Engineer: The binder covers a mostly helical, largely acidic patch on chorismate mutase from Cyanophyceae, along with nearby loop residues. It is a 77-residue minibinder.

Target: MTVRAIRGATTATDDSAIAIQEATYELLDIIEARNHDVLYLPDVVSVIFSVTHDLRQIFPAATARHRPGWENIPLLDVQQMYVKQGLPKCIRCLIQFNTLDPALKVHHVYLHQAKGLRPDWG

Starting binder: NADEEIREQLIVLSRLVERLARYTRETDDIGEKKVFVQQALYTALEIVRLSGESPEEAYAILRAAFSPEEIALLNRR

The two are predicted to dock like this:
Amino acid sequence: MTVRAIRGATTATDDSAIAIQEATYELLDIIEARNHDVLYLPDVVSVIFSVTHDLRQIFPAATARHRPGWENIPLLDVQQMYVKQGLPKCIRCLIQFNTLDPALKVHHVYLHQAKGLRPDWG
Amino acid sequence: NADEEIREQLIVLSRLVERLARYTRETDDIGEKKVFVQQALYTALEIVRLSGESPEEAYAILRAAFSPEEIALLNRR
């Protein structure tokens, strides 16, 4: 048994509850789809979301906990550390999960303006 | 207020169904398509719950956004 992780990132169109919810749903939908062969939600240990200071209207975890299969996953929202010239309106997540296969391939997901963070993974 | 929250929720969920339909068309991976269509069904069920419609109306929402072939993926195991 080992722990693997999937990293995701996206941007919201603006600082509204609607835009943050839409960005969060979209990111998680694509993560689950691209990782359908490897990601089994009952094996998820935790999910950490970070948001930049310019996204203040709703917690991404409040959106995520409503998803089917996410009801019992421990979720944490944290403030993204400020870095000069950092990507604005950015939602990041880290999904940690247990697996029996230490060599499995995961698919990290970078959407919209966040594609520039890891163009080699995106 | 509660009515405004429901209205916002319906906007988010309706746009989500449209996005899931677009992503379903854009991928060639049947496993990904199935996940997107399943997510769209759950989303459509929430839309009808919030609007007070019967659960049967969820398929009307799906038919408006997805092809019959895509919806048929829900019957696969």

How do they meet?

Analyst: Binder helix 1 runs along target Ile18, Glu22, Tyr25 and Glu26, while helix 2 covers target Asp29 through Arg34. The structures and all effects on binding come from computation, not from experiments.

Engineer: The first trial is Ile11→His + Tyr23→Val + Gln39→Lys. Ile11 grazes target Glu22, Tyr23 hydrogen-bonds to target Glu26 and packs on Ile30, and Gln39 hydrogen-bonds to target Asp29. How does it fare?

Analyst: It scores far below the starting design, which remains the incumbent. His11 finds no steady partner and Val23 only brushes target Ile30. Lys39 forms a salt bridge with target Glu32 but sits near the like charge of Arg67. That repulsion and the lost hydrogen bonds may all contribute.

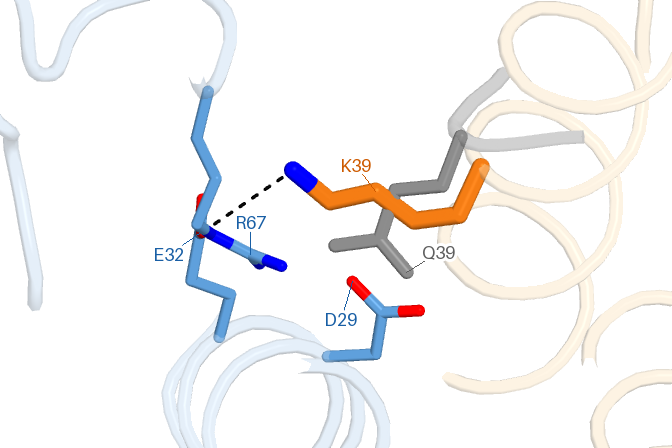
Gln39→Lys near target Asp29, Glu32 and Arg67, with the old side chain gray, the new one orange and target residues blue. Throughout, dashed lines are the polar contacts of just the one model drawn; the discussion ignores those that don't recur across predictions.

Engineer: What about Glu8→Ile + Leu13→Glu + Glu32→Asp? Glu8 rests on target Ile18, Leu13 skims Tyr25, and the binder's Glu32 lies against target Ala33 and Arg34.

Analyst: The set is predicted to be very harmful. No reliable binding arrangement emerges, so contacts cannot explain it.

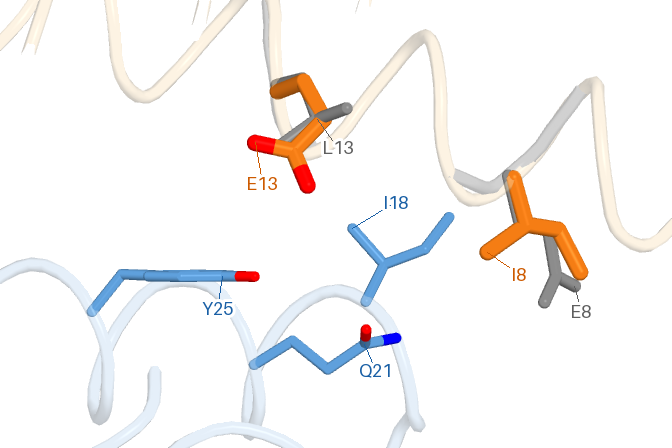
Glu8→Ile + Leu13→Glu, laid onto the incumbent's pose, near target Ile18, Gln21 and Tyr25.

Engineer: Take Glu8→Lys + Leu20→Ala + Val35→Lys. The old residues pack on target Ile18, Asp29, and Glu32 with Ala33, respectively.

Analyst: This comes out ahead in the prediction and becomes the incumbent. Lys35 keeps the packing and adds a salt bridge to target Glu32, while Lys8 and Ala20 touch little. Extra positive charge plausibly suits the acidic surface, though no mutation can be credited alone.

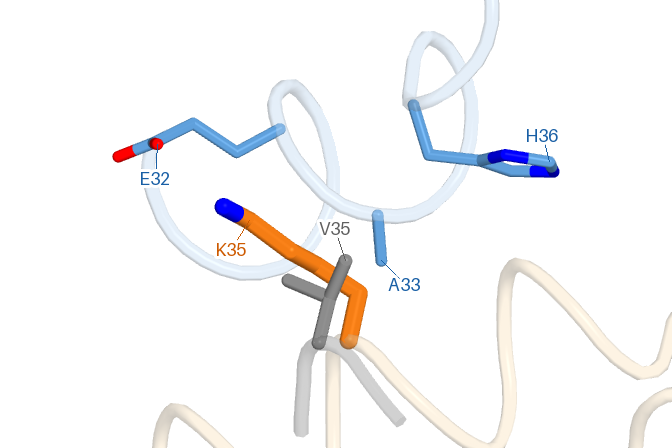
Val35→Lys beside target Glu32, Ala33 and His36.

Engineer: And Lys35→Met + Gln39→Glu? Lys35 has that salt bridge, and Gln39 now hydrogen-bonds to the backbone of target Asp29.

Analyst: It ranks far lower. Met35 still packs but cannot form the bridge, and Glu39 puts a negative charge beside target Asp29 and Glu32, which probably repel it.

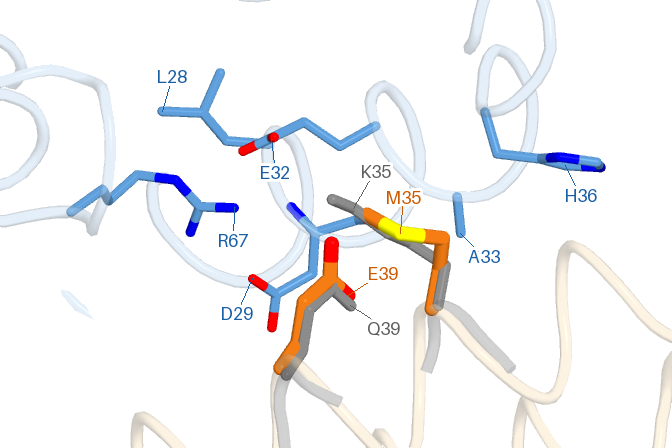
Lys35→Met + Gln39→Glu among target Asp29, Glu32, Ala33 and His36.

Engineer: Now Leu16→Arg + Gln38→Lys. Leu16 lies on target Tyr25, and Gln38 has no steady contact.

Analyst: The pair is predicted to boost binding, and both are carried forward. Arg16 still packs on target Tyr25 and also forms a salt bridge with Asp29, despite nearby Arg67. Binder Arg19 loses its own bridges. Arginine's long stem and charged tip seem to suit this spot, though Lys38, without a steady contact, may help through overall charge.

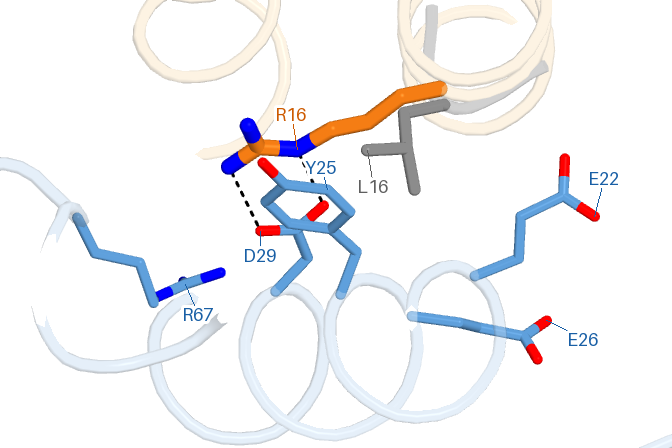
Leu16→Arg near target Tyr25, Asp29 and Arg67.

Engineer: What happens with Lys8→His + Arg16→Ser + Lys35→Val? Lys8 touches target Ile18, Arg16 spans Tyr25 and Asp29, and Lys35 now just packs on Ala33.

Analyst: It falls far behind in the prediction. His8 and Val35 keep their packing, but Ser16 hardly reaches either partner. The lost bridge and reduced positive charge are likely causes.

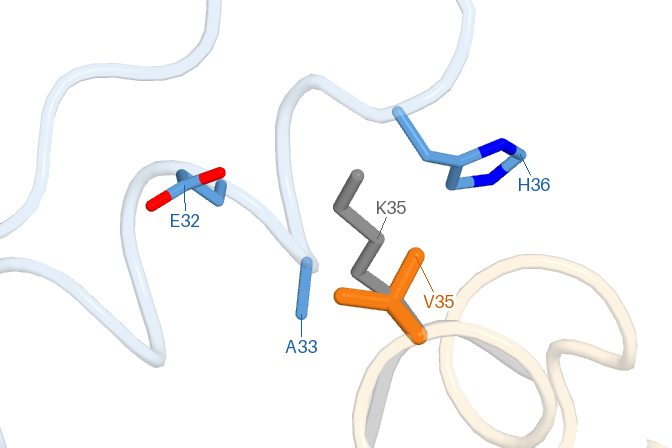
Lys35→Val beside target Glu32, Ala33 and His36.

Engineer: Consider Arg15→His + Arg16→Asn + Gly31→Trp. The arginines form salt bridges with target Glu22 and Asp29, and Gly31 grazes target His36.

Analyst: That scores far below the incumbent. His15 hydrogen-bonds to target Glu22, Asn16 packs on Tyr25, and Trp31 packs on His36, which loses its hydrogen bond to the binder's Asp29. Binder Arg19 and Lys35 pick up salt bridges, apparently too little to compensate.

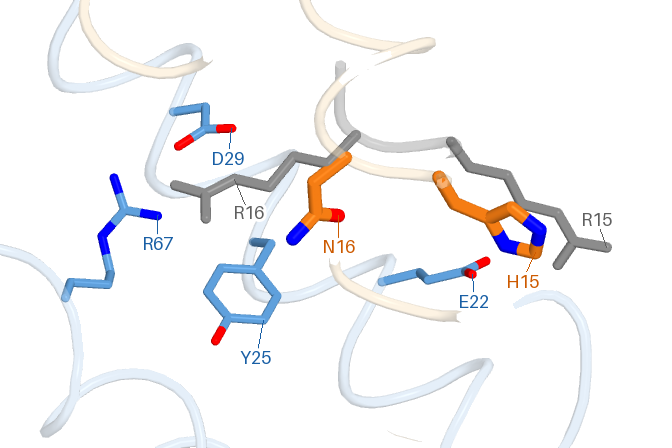
Arg15→His + Arg16→Asn near target Glu22, Tyr25 and Asp29.

Engineer: How about Gln9→Glu + Arg16→His + Asp29→Asn? Gln9 hydrogen-bonds to target Gln21, Arg16 holds target Tyr25 and Asp29, and the binder's Asp29 hydrogen-bonds to target His36.

Analyst: These are predicted to diminish binding greatly. Asn29 keeps its bond, but Glu9 loses contact. His16 packs on both partners and hydrogen-bonds to target Asp29, suggesting that a mostly neutral side chain is a poor substitute for a charged one.

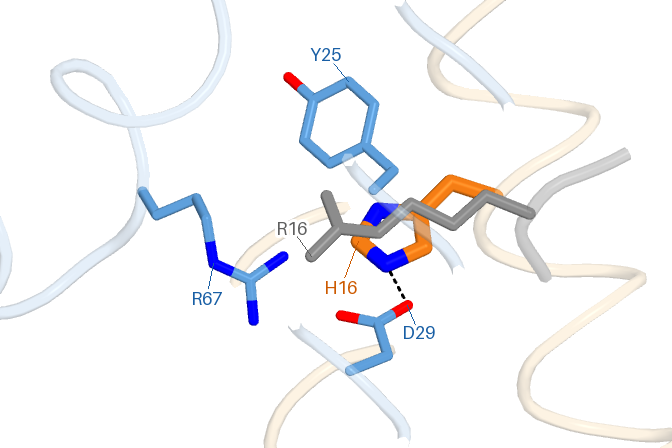
Arg16→His near target Tyr25, Asp29 and Arg67.

Engineer: Next is Lys8→Glu + Asn75→Lys. Lys8 rests on target Ile18, and Asn75, in helix 4, has no steady contact.

Analyst: It ranks much lower, with no dependable pose. The starting design also has Glu8 and does dock, so the cause is unclear.

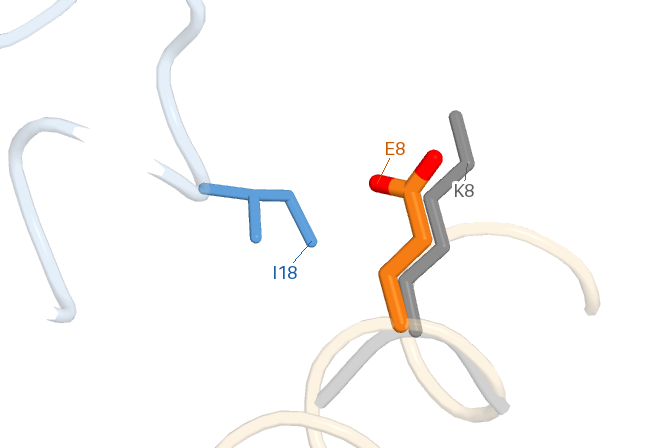
Lys8→Glu, laid onto the incumbent's pose, beside target Ile18.

Engineer: And Val12→Asn + Tyr42→Leu? Val12 nestles among target Ile18, Gln21, Glu22 and Tyr25, and Tyr42 packs on target Pro68.

Analyst: The prediction puts it far behind. The binder shifts, Asn12 holds only target Tyr25, and Leu42 leaves Pro68. Binder Arg16 also slips off Tyr25. The original nonpolar packing may help keep the helices in register.

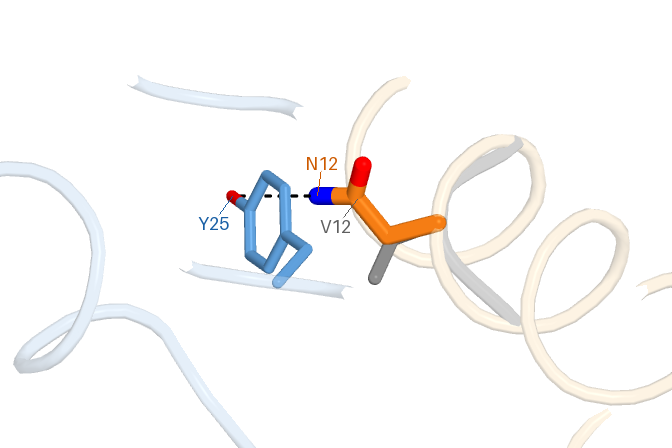
Val12→Asn beside target Tyr25, with the old binder laid onto the new pose.

Engineer: What of Arg16→Tyr + Arg19→Val? Arg16 contacts target Tyr25 and Asp29, and Arg19 packs on Glu26.

Analyst: They are predicted to be very harmful, and the binder's placement becomes uncertain. Removing positive charges opposite an acidic helix is a plausible reason, but no contacts confirm it.

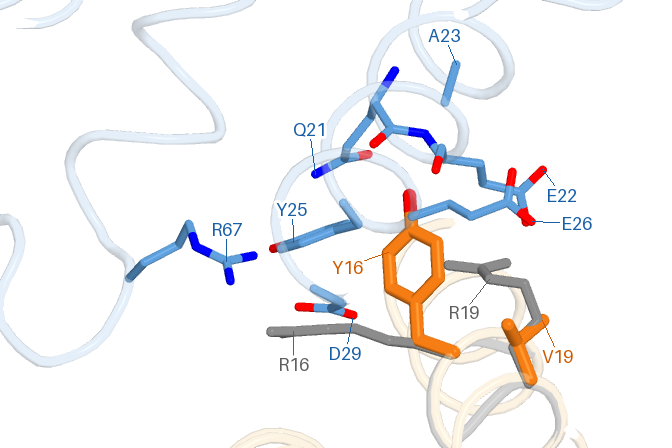
Arg16→Tyr + Arg19→Val, laid onto the incumbent's pose, near target Tyr25, Glu26 and Asp29.

Engineer: Then Ser14→Arg + Lys35→Ala. Ser14 has no steady partner, and Lys35 lies on target Ala33.

Analyst: The pair is predicted to be harmless, with no real gain, so the incumbent stays. Ala35 still packs on target Ala33, and Arg14 finds no partner. Lysine seems dispensable at 35, at least when the binder's net charge is preserved.

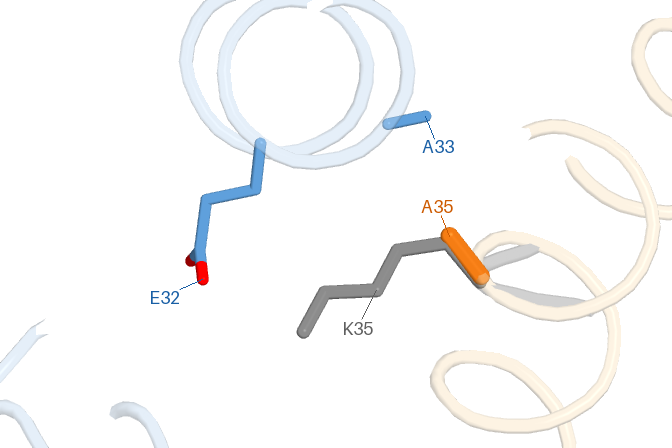
Lys35→Ala beside target Glu32 and Ala33.

Engineer: How does Val12→Ala + Lys35→Arg + Gln39→Asn do? Val12 packs between target Ile18 and Tyr25, Lys35 on Ala33, and Gln39 bonds to the Asp29 backbone.

Analyst: It scores below the incumbent. Arg35 bridges to target Glu32 and Asn39 hydrogen-bonds to Asp29, but Ala12 loses Gln21 and Tyr25. Binder Arg16 leaves target Asp29 for Glu22, which Arg15 releases. Thinner packing and reshuffled bridges may outweigh the gain.

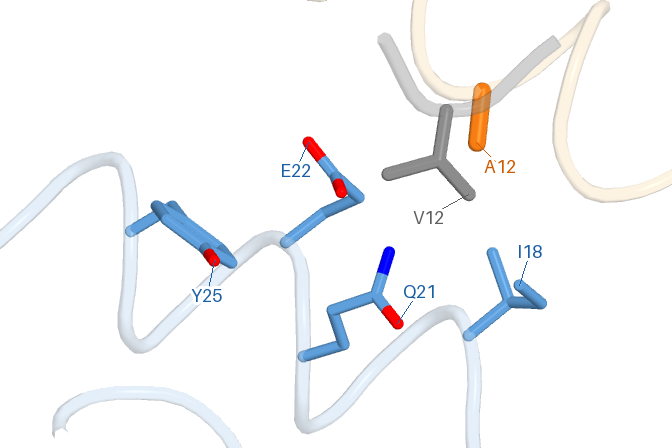
Val12→Ala among target Ile18, Gln21, Glu22 and Tyr25.

Engineer: And Gln9→Met + Arg19→Lys? Gln9 hydrogen-bonds to target Gln21, and Arg19 rests on Glu26.

Analyst: It ranks about level and is not kept. Met9 only brushes target Gln21, while Lys19 forms a salt bridge with Glu26. Either both changes are minor or they offset each other.

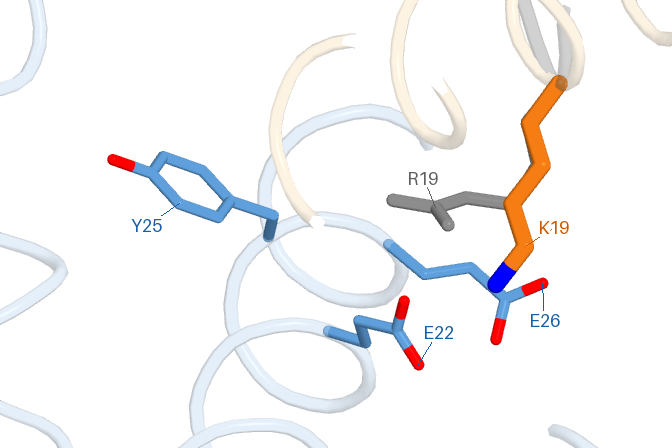
Arg19→Lys near target Glu22, Tyr25 and Glu26.

Engineer: Take Arg16→Gly + Gly31→Thr + Gln39→Leu. Arg16 and Gln39 both engage target Asp29, and Gly31 skims target His36.

Analyst: These are predicted to diminish binding sharply, and no trustworthy pose results. Neither Gly16 nor Leu39 has a side chain that can bond to target Asp29, and glycine can weaken a helix, but those explanations are conjecture.

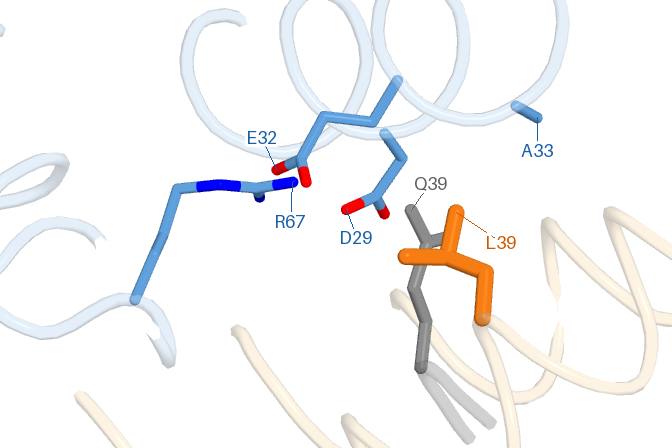
Gln39→Leu near target Asp29, Glu32, Ala33 and Arg67.

Engineer: What about Ala20→Leu + Tyr23→Asn? Ala20 has no steady contact, while Tyr23 hydrogen-bonds to target Glu26 and packs on Ile30.

Analyst: This ranks higher and becomes the incumbent. Leu20, the starting residue, again packs on target Asp29, and binder Arg19 gains a salt bridge to that same aspartate. Asn23 barely reaches target Ile30. Closer engagement of Asp29 seems to outweigh the lost tyrosine contacts.

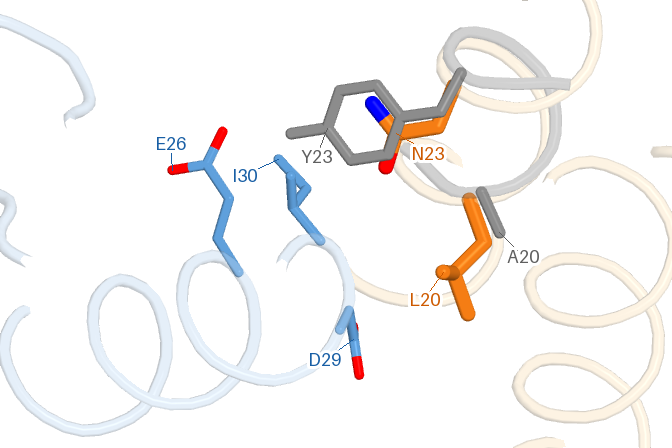
Ala20→Leu + Tyr23→Asn near target Glu26, Asp29 and Ile30.

Engineer: And Arg16→Ser + Asn23→Phe + Gln39→Tyr? Arg16 spans target Tyr25 and Asp29, Asn23 grazes Ile30, and Gln39 bonds to the Asp29 backbone.

Analyst: It comes out far behind in the prediction. The binder shifts, losing target Ile18 and the packing of its own Leu20. Ser16 hydrogen-bonds to target Asp29, Phe23 packs on Glu26, Ile30 and Leu111, and Tyr39 moves to Glu32, Ala33 and His36. The new aromatic contacts apparently cannot replace the lost salt bridge and fit.

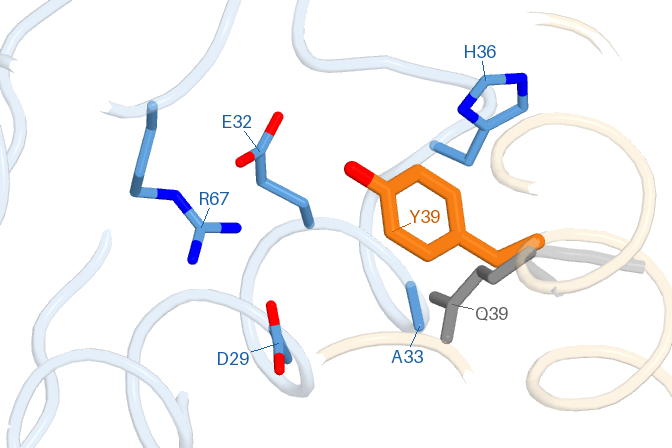
Gln39→Tyr near target Asp29, Glu32, Ala33 and His36, with the old binder laid onto the new pose.

Engineer: Which design is best overall?

Analyst: The one carrying Glu8→Lys + Leu16→Arg + Tyr23→Asn + Val35→Lys + Gln38→Lys. It scores far above the start, with a confidently predicted interface.

Final binder: NADEEIRKQLIVLSRRVERLARNTRETDDIGEKKKFVKQALYTALEIVRLSGESPEEAYAILRAAFSPEEIALLNRR

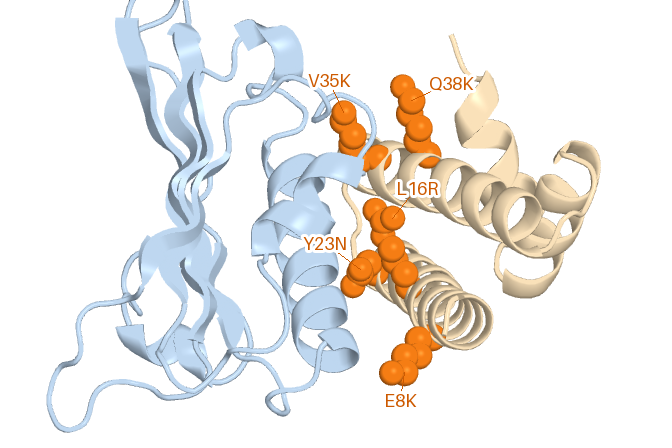
The whole final complex, target pale blue and binder pale orange, with side chains that differ from the start as orange spheres.

Engineer: What does this target want from a binder?

Analyst: The predictions favor positive side chains along its acidic helix: binder Arg15 facing target Glu22, and Arg16 and Arg19 reaching target Asp29. Every trial replacing Arg16 ranks far lower, though always alongside other mutations. Binder Leu20 and the neutral, hydrogen-bonding Gln39 complete the ring around that aspartate.

They also favor nonpolar packing, with binder Val12 on target Ile18 and Tyr25, and Tyr42 on Pro68. Binder Phe36 covers target Ile30 and Ala33, though no trial varies it. Binder positions 9 and 35 look more tolerant, and 23 need not be aromatic.

The predictions disfavor shrinking Val12 or making it polar, stripping positive charge from helix 1, and placing either charge at binder position 39, where target Asp29, Glu32 and Arg67 all lie close.